# Mutating an antibody Fv against SKA complex subunit 1

The target, SKA complex subunit 1: MRGRLTLAQINTTLQALHAAAASKYKILHQNPKSMPTAVCSLYHRFQEEETKETKGEIFVVEADLKEFTQLKMDKRFHTILNVLRHCQRVREVRGGRLVRYVLC

The starting antibody Fv: VH: EVQLQQSGPGLVKPSQTLSLTCAISGDSVDAVAASWNWIRQSPSRGLEWLGRTLYLNEWLNDYAVSVKSRITINPDTSKNQFSLQLNSVTPEDTAVYYCARRSLTVLADLTLKLKIVWGQGTMVTVSS VL: QAVVTQPASVSGSPGQSITISCTGTSSDVRYFDLVSWYQQHPGKAPKLIIYEVTKRASGISYRFSGSKSGNTASLTISGLQAEDEANYYCSSGSKLFSFGGGTKVTVL

This is the structural model for those sequences.
Amino acid sequence: MRGRLTLAQINTTLQALHAAAASKYKILHQNPKSMPTAVCSLYHRFQEEETKETKGEIFVVEADLKEFTQLKMDKRFHTILNVLRHCQRVREVRGGRLVRYVLC
Amino acid sequence: EVQLQQSGPGLVKPSQTLSLTCAISGDSVDAVAASWNWIRQSPSRGLEWLGRTLYLNEWLNDYAVSVKSRITINPDTSKNQFSLQLNSVTPEDTAVYYCARRSLTVLADLTLKLKIVWGQGTMVTVSS
Amino acid sequence: QAVVTQPASVSGSPGQSITISCTGTSSDVRYFDLVSWYQQHPGKAPKLIIYEVTKRASGISYRFSGSKSGNTASLTISGLQAEDEANYYCSSGSKLFSFGGGTKVTVL
Repeated sequence: MRGRLTLAQINTTLQALHAAAASKYKILHQNPKSMPTAVCSLYHRFQEEETKETKGEIFVVEADLKEFTQLKMDKRFHTILNVLRHCQRVREVRGGRLVRYVLC
Repeated sequence: EVQLQQSGPGLVKPSQTLSLTCAISGDSVDAVAASWNWIRQSPSRGLEWLGRTLYLNEWLNDYAVSVKSRITINPDTSKNQFSLQLNSVTPEDTAVYYCARRSLTVLADLTLKLKIVWGQGTMVTVSS
Repeated sequence: QAVVTQPASVSGSPGQSITISCTGTSSDVRYFDLVSWYQQHPGKAPKLIIYEVTKRASGISYRFSGSKSGNTASLTISGLQAEDEANYYCSSGSKLFSFGGGTKVTVL
């Protein structure tokens, strides 16, 4: 039996990446003085993860996907990411033992 | 088996629009994980990627910066083809033009294989 | 202008190994994550031989291998044969596909 990815599976993953990014950047655009402690921890992590290579880009990391989505980070997910990279919808930026998924 | 058949005129006058069509057999232009590309080749510039279209949740187009202001690539699902329009051509647009299908196949073990199928090529001369 | 550069020509004798370099004109190696290599014989369309830096396309001999170090990708052809005489192009594909200027391989 041969498994194949469907358009629906690919689009579900792409939509989840965008949803996670939306949640992340909504937090980053808030006033840190008014944040609850749990949200402030996310805010600081998001700031620490920014690099000169990602400045001006919209990106998420695996922790953001775990925080904001129901995605499983399995082989299927990584295969879909690679499809999205070849379609120029996602770029990978590696640094500091972290993989950043830049949305295009 | 996927095959690409190109059509269009081989001679275009300067300032006119170059129009080429690529007919697809053995696959659909909206196929999963496939992109439909135009690439040209000339002795002076070598291989040059011009742009592509692909279908995910919507049709997505990307064009090379060098031609972005003059190029349009359109899919046509009813005819199962995709086209190239390049406006305001000059002699520097003289080249062999290729269409190409770039596709990813996902095997049962979830490994990816990339395949590229090329059209036959169309020599286009831009001359008055 | 090309985003990547290649040598104009490389030559070798039958049975030798040769290496063709593909160097980014940007110092940022992140744009080299989807390097591909193409072989083109005269009068024919290019043929994909390597993608994702190291992966062989279907039907491509194990004599062809790819690697990357810093902002330079390399194609190595081992056991050089007369049929390997062709033009070879690399491409960078992370955001835009950009072809190098091509390398003519001559088998002596």

Residues are numbered sequentially along each chain, not by an antibody numbering scheme. All structures and binding changes here are computational predictions rather than experimental observations.

## The site

The Fv sits against two helical stretches of the target, one carrying L7 and N11, the other running from K75 to C87 and leading into a loop at Q88 and R89. The surface mixes hydrophobic, polar and positively charged side chains. Heavy-chain CDR-H2 reaches the first helix and the loop, CDR-H3 lies along the second helix, and the light chain gathers around target R85, H86 and Q88.

## Round 1: heavy-chain L56G, light-chain R30K

Problem: With the starting design as the baseline, what do heavy-chain L56G and light-chain R30K do?

Solution: Predicted binding is sharply reduced. Heavy-chain L56 lightly brushes a largely hydrophobic patch that includes target I10, L14 and L84, while light-chain R30 hydrogen-bonds to the backbone of target E53. Glycine may loosen CDR-H2, and lysine may miss that bond, but the variant has no reliable bound structure to check.

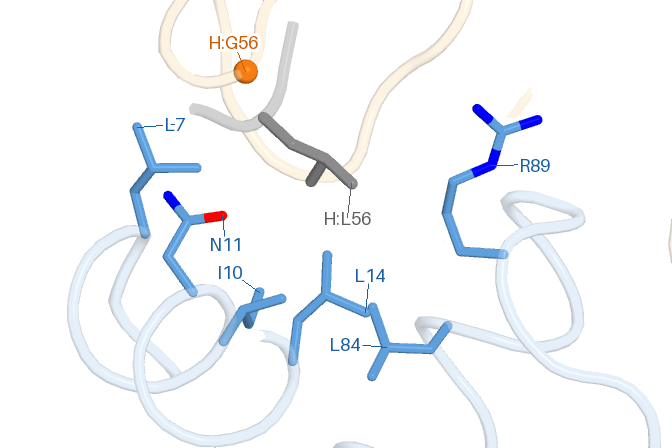
Heavy-chain L56G near target I10, L14 and L84, with the old side chain in gray, the new residue in orange and the target in blue. Dashes in these pictures mark polar contacts in a single prediction; some don't hold up in repeat predictions, and the text doesn't count them.

## Round 2: heavy-chain L56P and L104W

Problem: How does the baseline respond to heavy-chain L56P and L104W?

Solution: The pair is computed to be highly unfavorable. Heavy-chain L104 rests against target V83 and H86, where tryptophan may be too bulky. Proline could also distort CDR-H2 by restricting its backbone. Both explanations are inferences, since the variant's placement is uncertain.

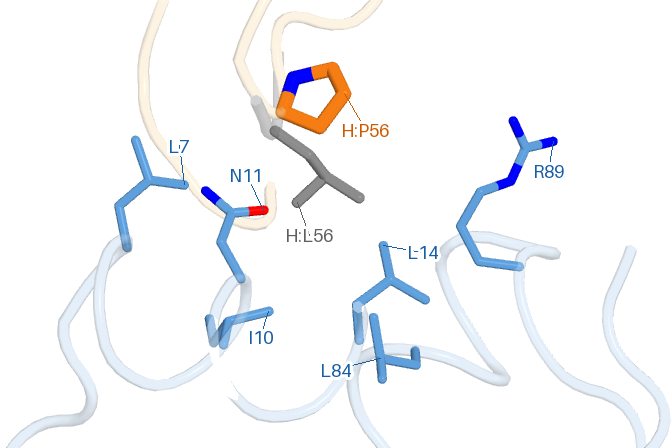
Heavy-chain L56P beside target I10, N11, L14 and L84.

## Round 3: heavy-chain L107F, light-chain S94T

Problem: What follows from heavy-chain L107F and light-chain S94T, one in each third CDR?

Solution: They are predicted to be strongly deleterious. Heavy-chain L107 only grazes target G3, as light-chain S94 does target Q88 and R91. These faint contacts do not explain the loss, and the new ones cannot be assigned.

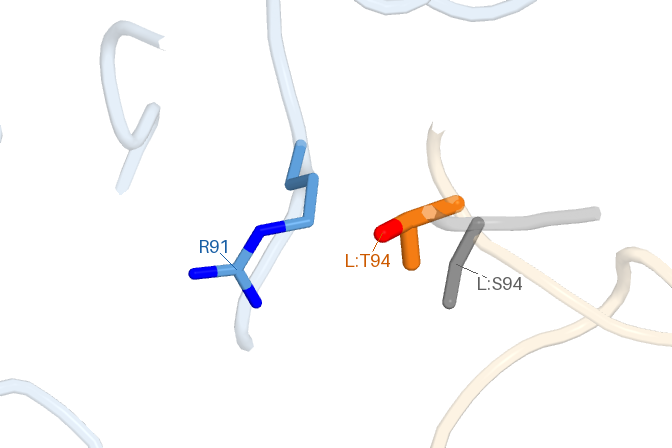
Light-chain S94T near target R91.

## Round 4: heavy-chain R102L and L110R, light-chain D33S

Problem: What happens with heavy-chain R102L and L110R plus light-chain D33S?

Solution: Predicted binding falls steeply, leaving no dependable model of the complex. In the baseline, heavy-chain R102 hydrogen-bonds to target H86, and light-chain D33 forms a salt bridge with target R85. Neither replacement offers the same chemistry. Heavy-chain L110R also puts positive charge where leucine lay against target K75 and R76, so any of the three could contribute.

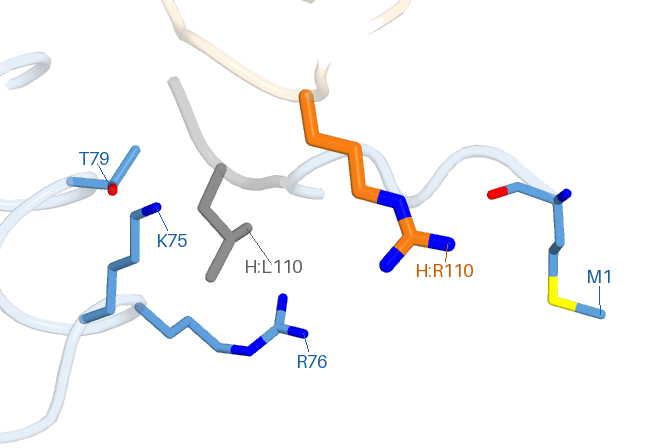
Heavy-chain L110R with target K75, R76 and T79.

## Round 5: heavy-chain L54E and Y55R, light-chain R30K

Problem: How do heavy-chain L54E and Y55R fare alongside light-chain R30K?

Solution: The combination is computed to be very unfavorable. In CDR-H2, heavy-chain L54 contacts target C87 and heavy-chain Y55 contacts target L7. Charged side chains probably suit these nonpolar partners poorly, though their arrangement is unresolved. Light-chain R30K also appears in round 1, but neither round isolates it.

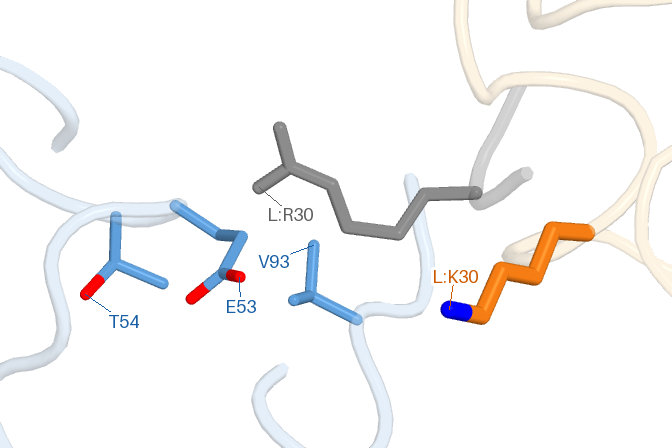
Light-chain R30K near target E53, T54 and V93.

## Round 6: heavy-chain R52K, light-chain Y31D and G93S

Problem: What is the effect of heavy-chain R52K with light-chain Y31D and G93S?

Solution: Predicted binding is greatly reduced, and the Fv cannot be placed with confidence. Heavy-chain R52 donates a hydrogen bond to the backbone of target C87, which the shorter lysine may not reach. Light-chain Y31 and G93 only skim target R91 and Q88, respectively, so their contacts explain little.

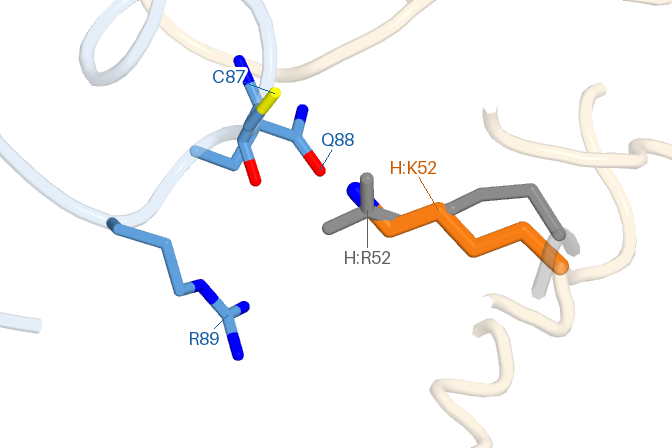
Heavy-chain R52K beside target C87, Q88 and R89.

## Round 7: heavy-chain A108Q, light-chain L96R

Problem: What do heavy-chain A108Q and light-chain L96R change?

Solution: This pair is predicted to be severely deleterious. Heavy-chain A108 sits loosely by target M1, R2 and G3, and light-chain L96 by target Q88. An added arginine may be unwelcome near the target's basic loop, but no trustworthy structure emerges to support that.

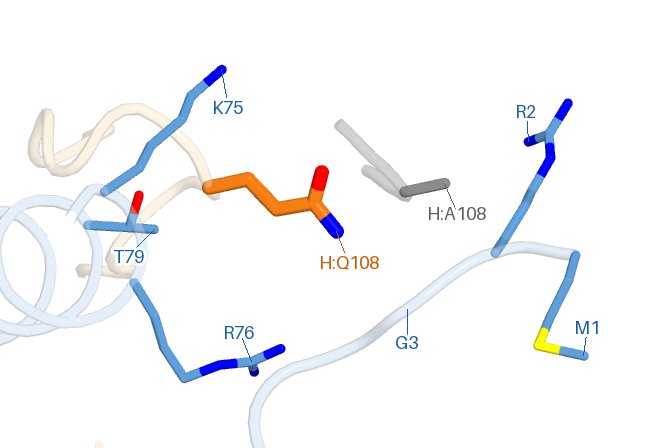
Heavy-chain A108Q with target M1, R2, G3 and R76.

## Round 8: heavy-chain N57I and L60I, light-chain K95G

Problem: How does the baseline respond to heavy-chain N57I and L60I with light-chain K95G?

Solution: Predicted binding is improved, and all three mutations enter the baseline. Heavy-chain N57 lies against target N11 and hydrogen-bonds to it through the backbone. Isoleucine keeps both interactions and also reaches target L14 and Q15. Heavy-chain I60 still meets target R89, and light-chain G95 retains the backbone hydrogen bond to target Q88, which needs no side chain.

Broader hydrophobic packing on the first helix is a plausible source of the gain, although the mutations are not tested separately.

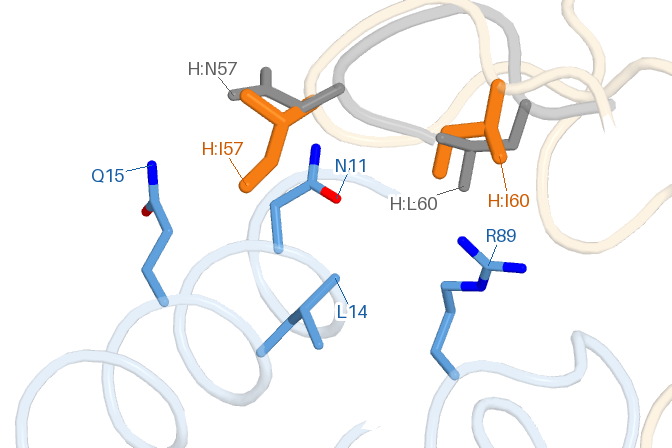
Heavy-chain N57I and L60I with target N11, L14, Q15 and R89.

## Round 9: heavy-chain L54F and L56R

Problem: What happens when CDR-H2 takes heavy-chain L54F and L56R?

Solution: The result is computed to be strongly unfavorable, with no clear binding orientation. Heavy-chain L54 touches target C87, and in this baseline heavy-chain L56 lies against target R89 while its backbone bonds to target N11. Phenylalanine may crowd the cysteine, and the new arginine may repel the target's.

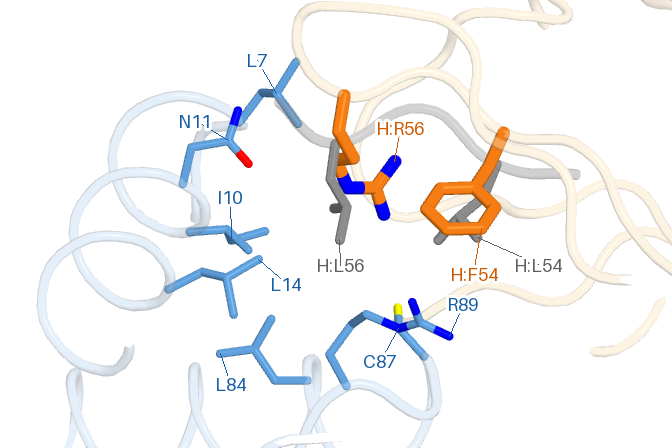
Heavy-chain L54F and L56R among target N11, L84, C87 and R89.

## Round 10: heavy-chain L110A, light-chain L34N

Problem: How do two leucine replacements, heavy-chain L110A and light-chain L34N, fare?

Solution: Predicted binding drops a long way. Heavy-chain L110 covers target K75 and R76, and light-chain L34 covers target R85 and H86. Even charged residues offer carbon surfaces for packing, which small alanine and polar asparagine probably use less well. The variant's own contacts remain uncertain.

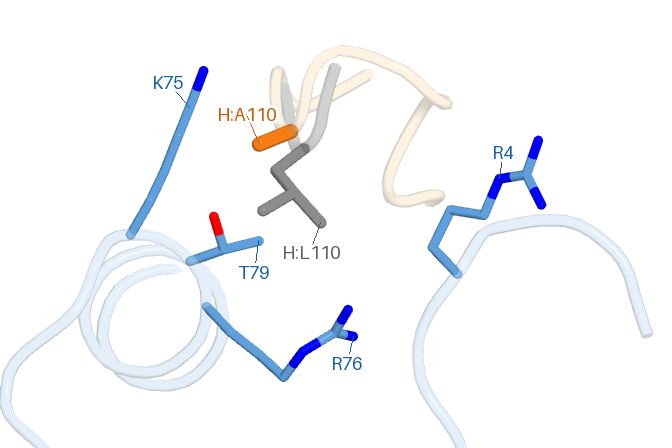
Heavy-chain L110A near target R4, K75, R76 and T79.

## Round 11: heavy-chain L56N, light-chain L96N

Problem: What comes of heavy-chain L56N together with light-chain L96N?

Solution: They are predicted to be highly deleterious. In the baseline, heavy-chain L56 leans on target R89 and light-chain L96 on target Q88. Asparagine is close to leucine in size but polar, so lost nonpolar contact is a reasonable guess, though the modelled complex is too uncertain to show it.

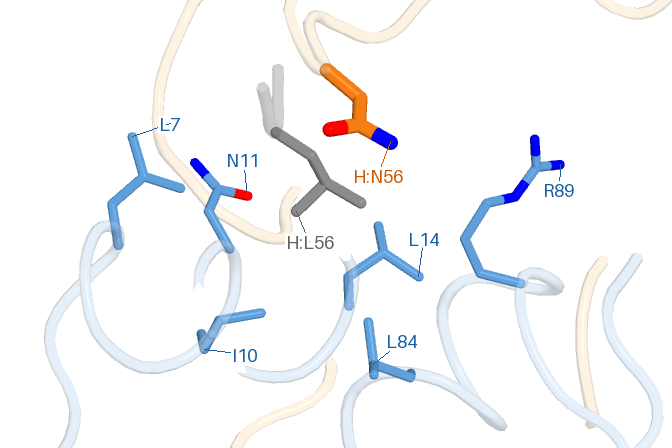
Heavy-chain L56N with target N11, L14 and R89.

## Round 12: heavy-chain T105Y and A108W, light-chain R30H

Problem: What do three new rings, from heavy-chain T105Y and A108W and light-chain R30H, do?

Solution: Predicted binding is heavily reduced. Heavy-chain T105 has no consistent target partner, heavy-chain A108 just grazes target R4, and light-chain R30 now sits near the like-charged target R91. These contacts do not account for the result. Large rings might reshape CDR-H3, but the variant yields no credible bound geometry.

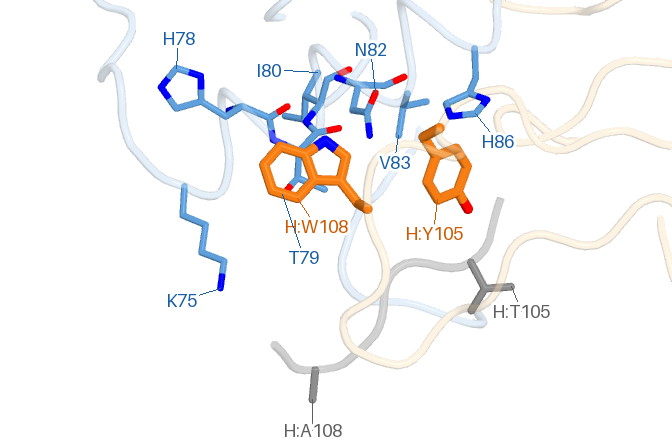
Heavy-chain T105Y and A108W with target K75, T79, N82 and H86.

## Round 13: heavy-chain L110D, light-chain D33V

Problem: What is the effect of heavy-chain L110D and light-chain D33V?

Solution: The pair is computed to be very unfavorable, and its contacts cannot be read reliably. Aspartate might seem a match for target K75 and R76, but it gives up the leucine surface that rests on them. Meanwhile, valine cannot keep the salt bridge from light-chain D33 to target R85. Either loss could outweigh any new attraction.

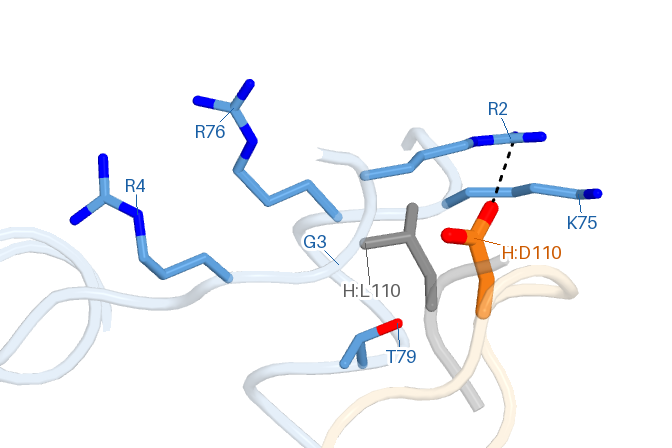
Heavy-chain L110D near target R4, K75, R76 and T79.

## Round 14: heavy-chain I57N, light-chain R30G

Problem: What happens when the reversion heavy-chain I57N accompanies light-chain R30G?

Solution: Predicted binding is much reduced. Asparagine presumably surrenders the contacts with target L14 and Q15 gained in round 8. Light-chain R30G removes a positive charge near target R91 but may also make CDR-L1 too flexible. The Fv's position is uncertain, and the two effects cannot be separated.

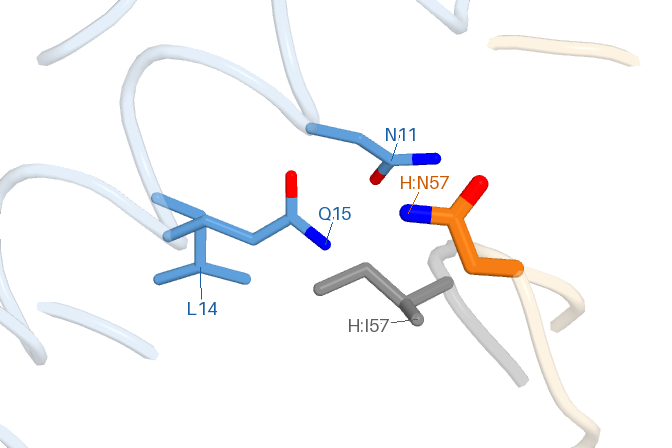
Heavy-chain I57N beside target N11, L14 and Q15.

## Round 15: heavy-chain I57L and L112V, light-chain L96G

Problem: How do heavy-chain I57L and L112V fare with light-chain L96G?

Solution: The set is predicted to be deleterious, though less so than round 14. Heavy-chain L57 preserves isoleucine's contacts with target N11, L14 and Q15. Heavy-chain L112, however, fits against target T79, N82 and V83, whereas the shorter valine only brushes the first two. Light-chain G96 loses steady contact with target Q88. The two shortened side chains are therefore the likelier causes.

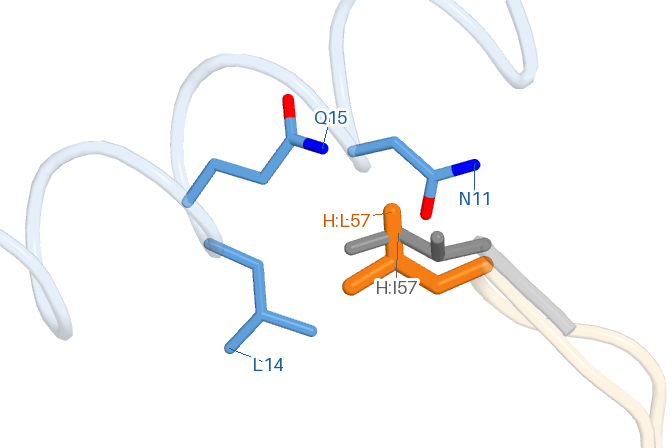
Heavy-chain I57L beside target N11, L14 and Q15.

## Round 16: light-chain E52A and L96F

Problem: What follows from light-chain E52A and L96F?

Solution: Together they are computed to be strongly unfavorable. Light-chain E52, in CDR-L2, hydrogen-bonds to target N82 and H86, which alanine's methyl group cannot do. Phenylalanine may also fit target Q88 less well than leucine, although no well-defined complex is available to confirm either idea.

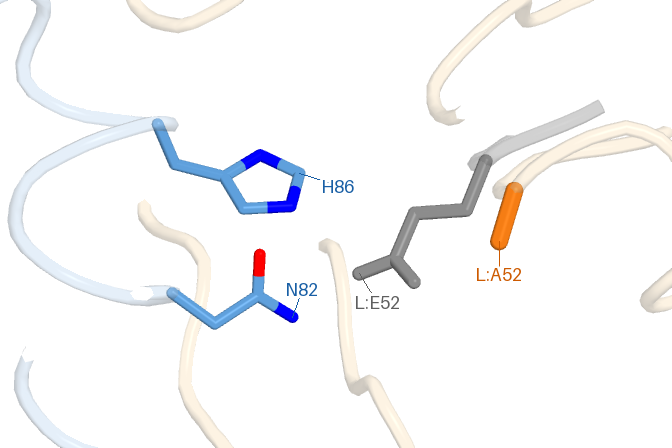
Light-chain E52A with target N82 and H86.

## Round 17: heavy-chain V29G and A108D

Problem: What do heavy-chain V29G and A108D change?

Solution: The pair is predicted to be beneficial and joins the baseline. Where alanine only grazed target R4, heavy-chain D108 forms a salt bridge. Heavy-chain position 29 has no stable target contact before or after, but its neighbour D30 now bridges to target R4 too, and heavy-chain V32 shifts from target L7 to L5 and I10. In exchange, target T79 loses its hydrogen bond to the heavy-chain L110 backbone and its packing with heavy-chain L112.

Pairing target R4 with two aspartates plausibly drives the gain. Glycine may help CDR-H1 adjust, so neither mutation earns sole credit.

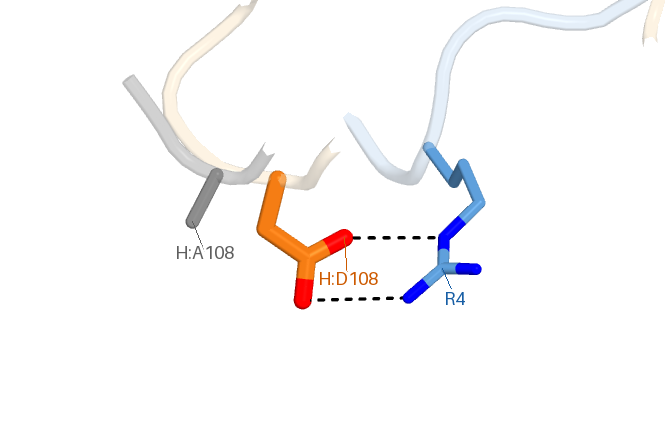
Heavy-chain A108D with target R4.

## The resulting design

The round 17 design is the best overall, with predicted binding greatly improved over the start and a confidently modelled interface. It carries heavy-chain V29G, N57I, L60I and A108D, plus light-chain K95G.

Its sequence: VH: EVQLQQSGPGLVKPSQTLSLTCAISGDSGDAVAASWNWIRQSPSRGLEWLGRTLYLIEWINDYAVSVKSRITINPDTSKNQFSLQLNSVTPEDTAVYYCARRSLTVLDDLTLKLKIVWGQGTMVTVSS VL: QAVVTQPASVSGSPGQSITISCTGTSSDVRYFDLVSWYQQHPGKAPKLIIYEVTKRASGISYRFSGSKSGNTASLTISGLQAEDEANYYCSSGSGLFSFGGGTKVTVL

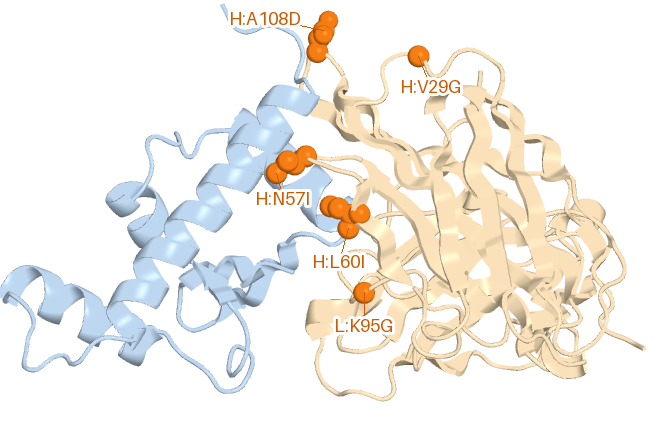
The whole complex, with the target in pale blue, the Fv in pale orange and side chains that differ from the start as orange spheres.

## What this target wants from a binder

The predictions favor acidic side chains placed at target arginines: heavy-chain D30 and D108 at R4, heavy-chain D62 at R89, and light-chain D33 at R85. They also favor keeping long hydrogen-bonding side chains, with heavy-chain R102 and light-chain E52 at target H86, and heavy-chain R52 at the backbone of target C87.

Around these polar anchors, the favored packing is aliphatic. Heavy-chain I57 covers target N11, L14 and Q15, while heavy-chain L54, L56 and I60 line target C87 and R89. Heavy-chain L104, V106, L110 and L112 follow the second helix, and light-chain L34 and L96 meet target R85, H86 and Q88.

The predictions disfavor variants that shorten those leucines or replace them with polar, charged or aromatic residues, and variants that remove polar anchors or add arginine near the basic surface. Even lightly contacting loop positions cannot be assumed free to change. Because every round combines mutations, these preferences are inferred from patterns rather than established for single residues.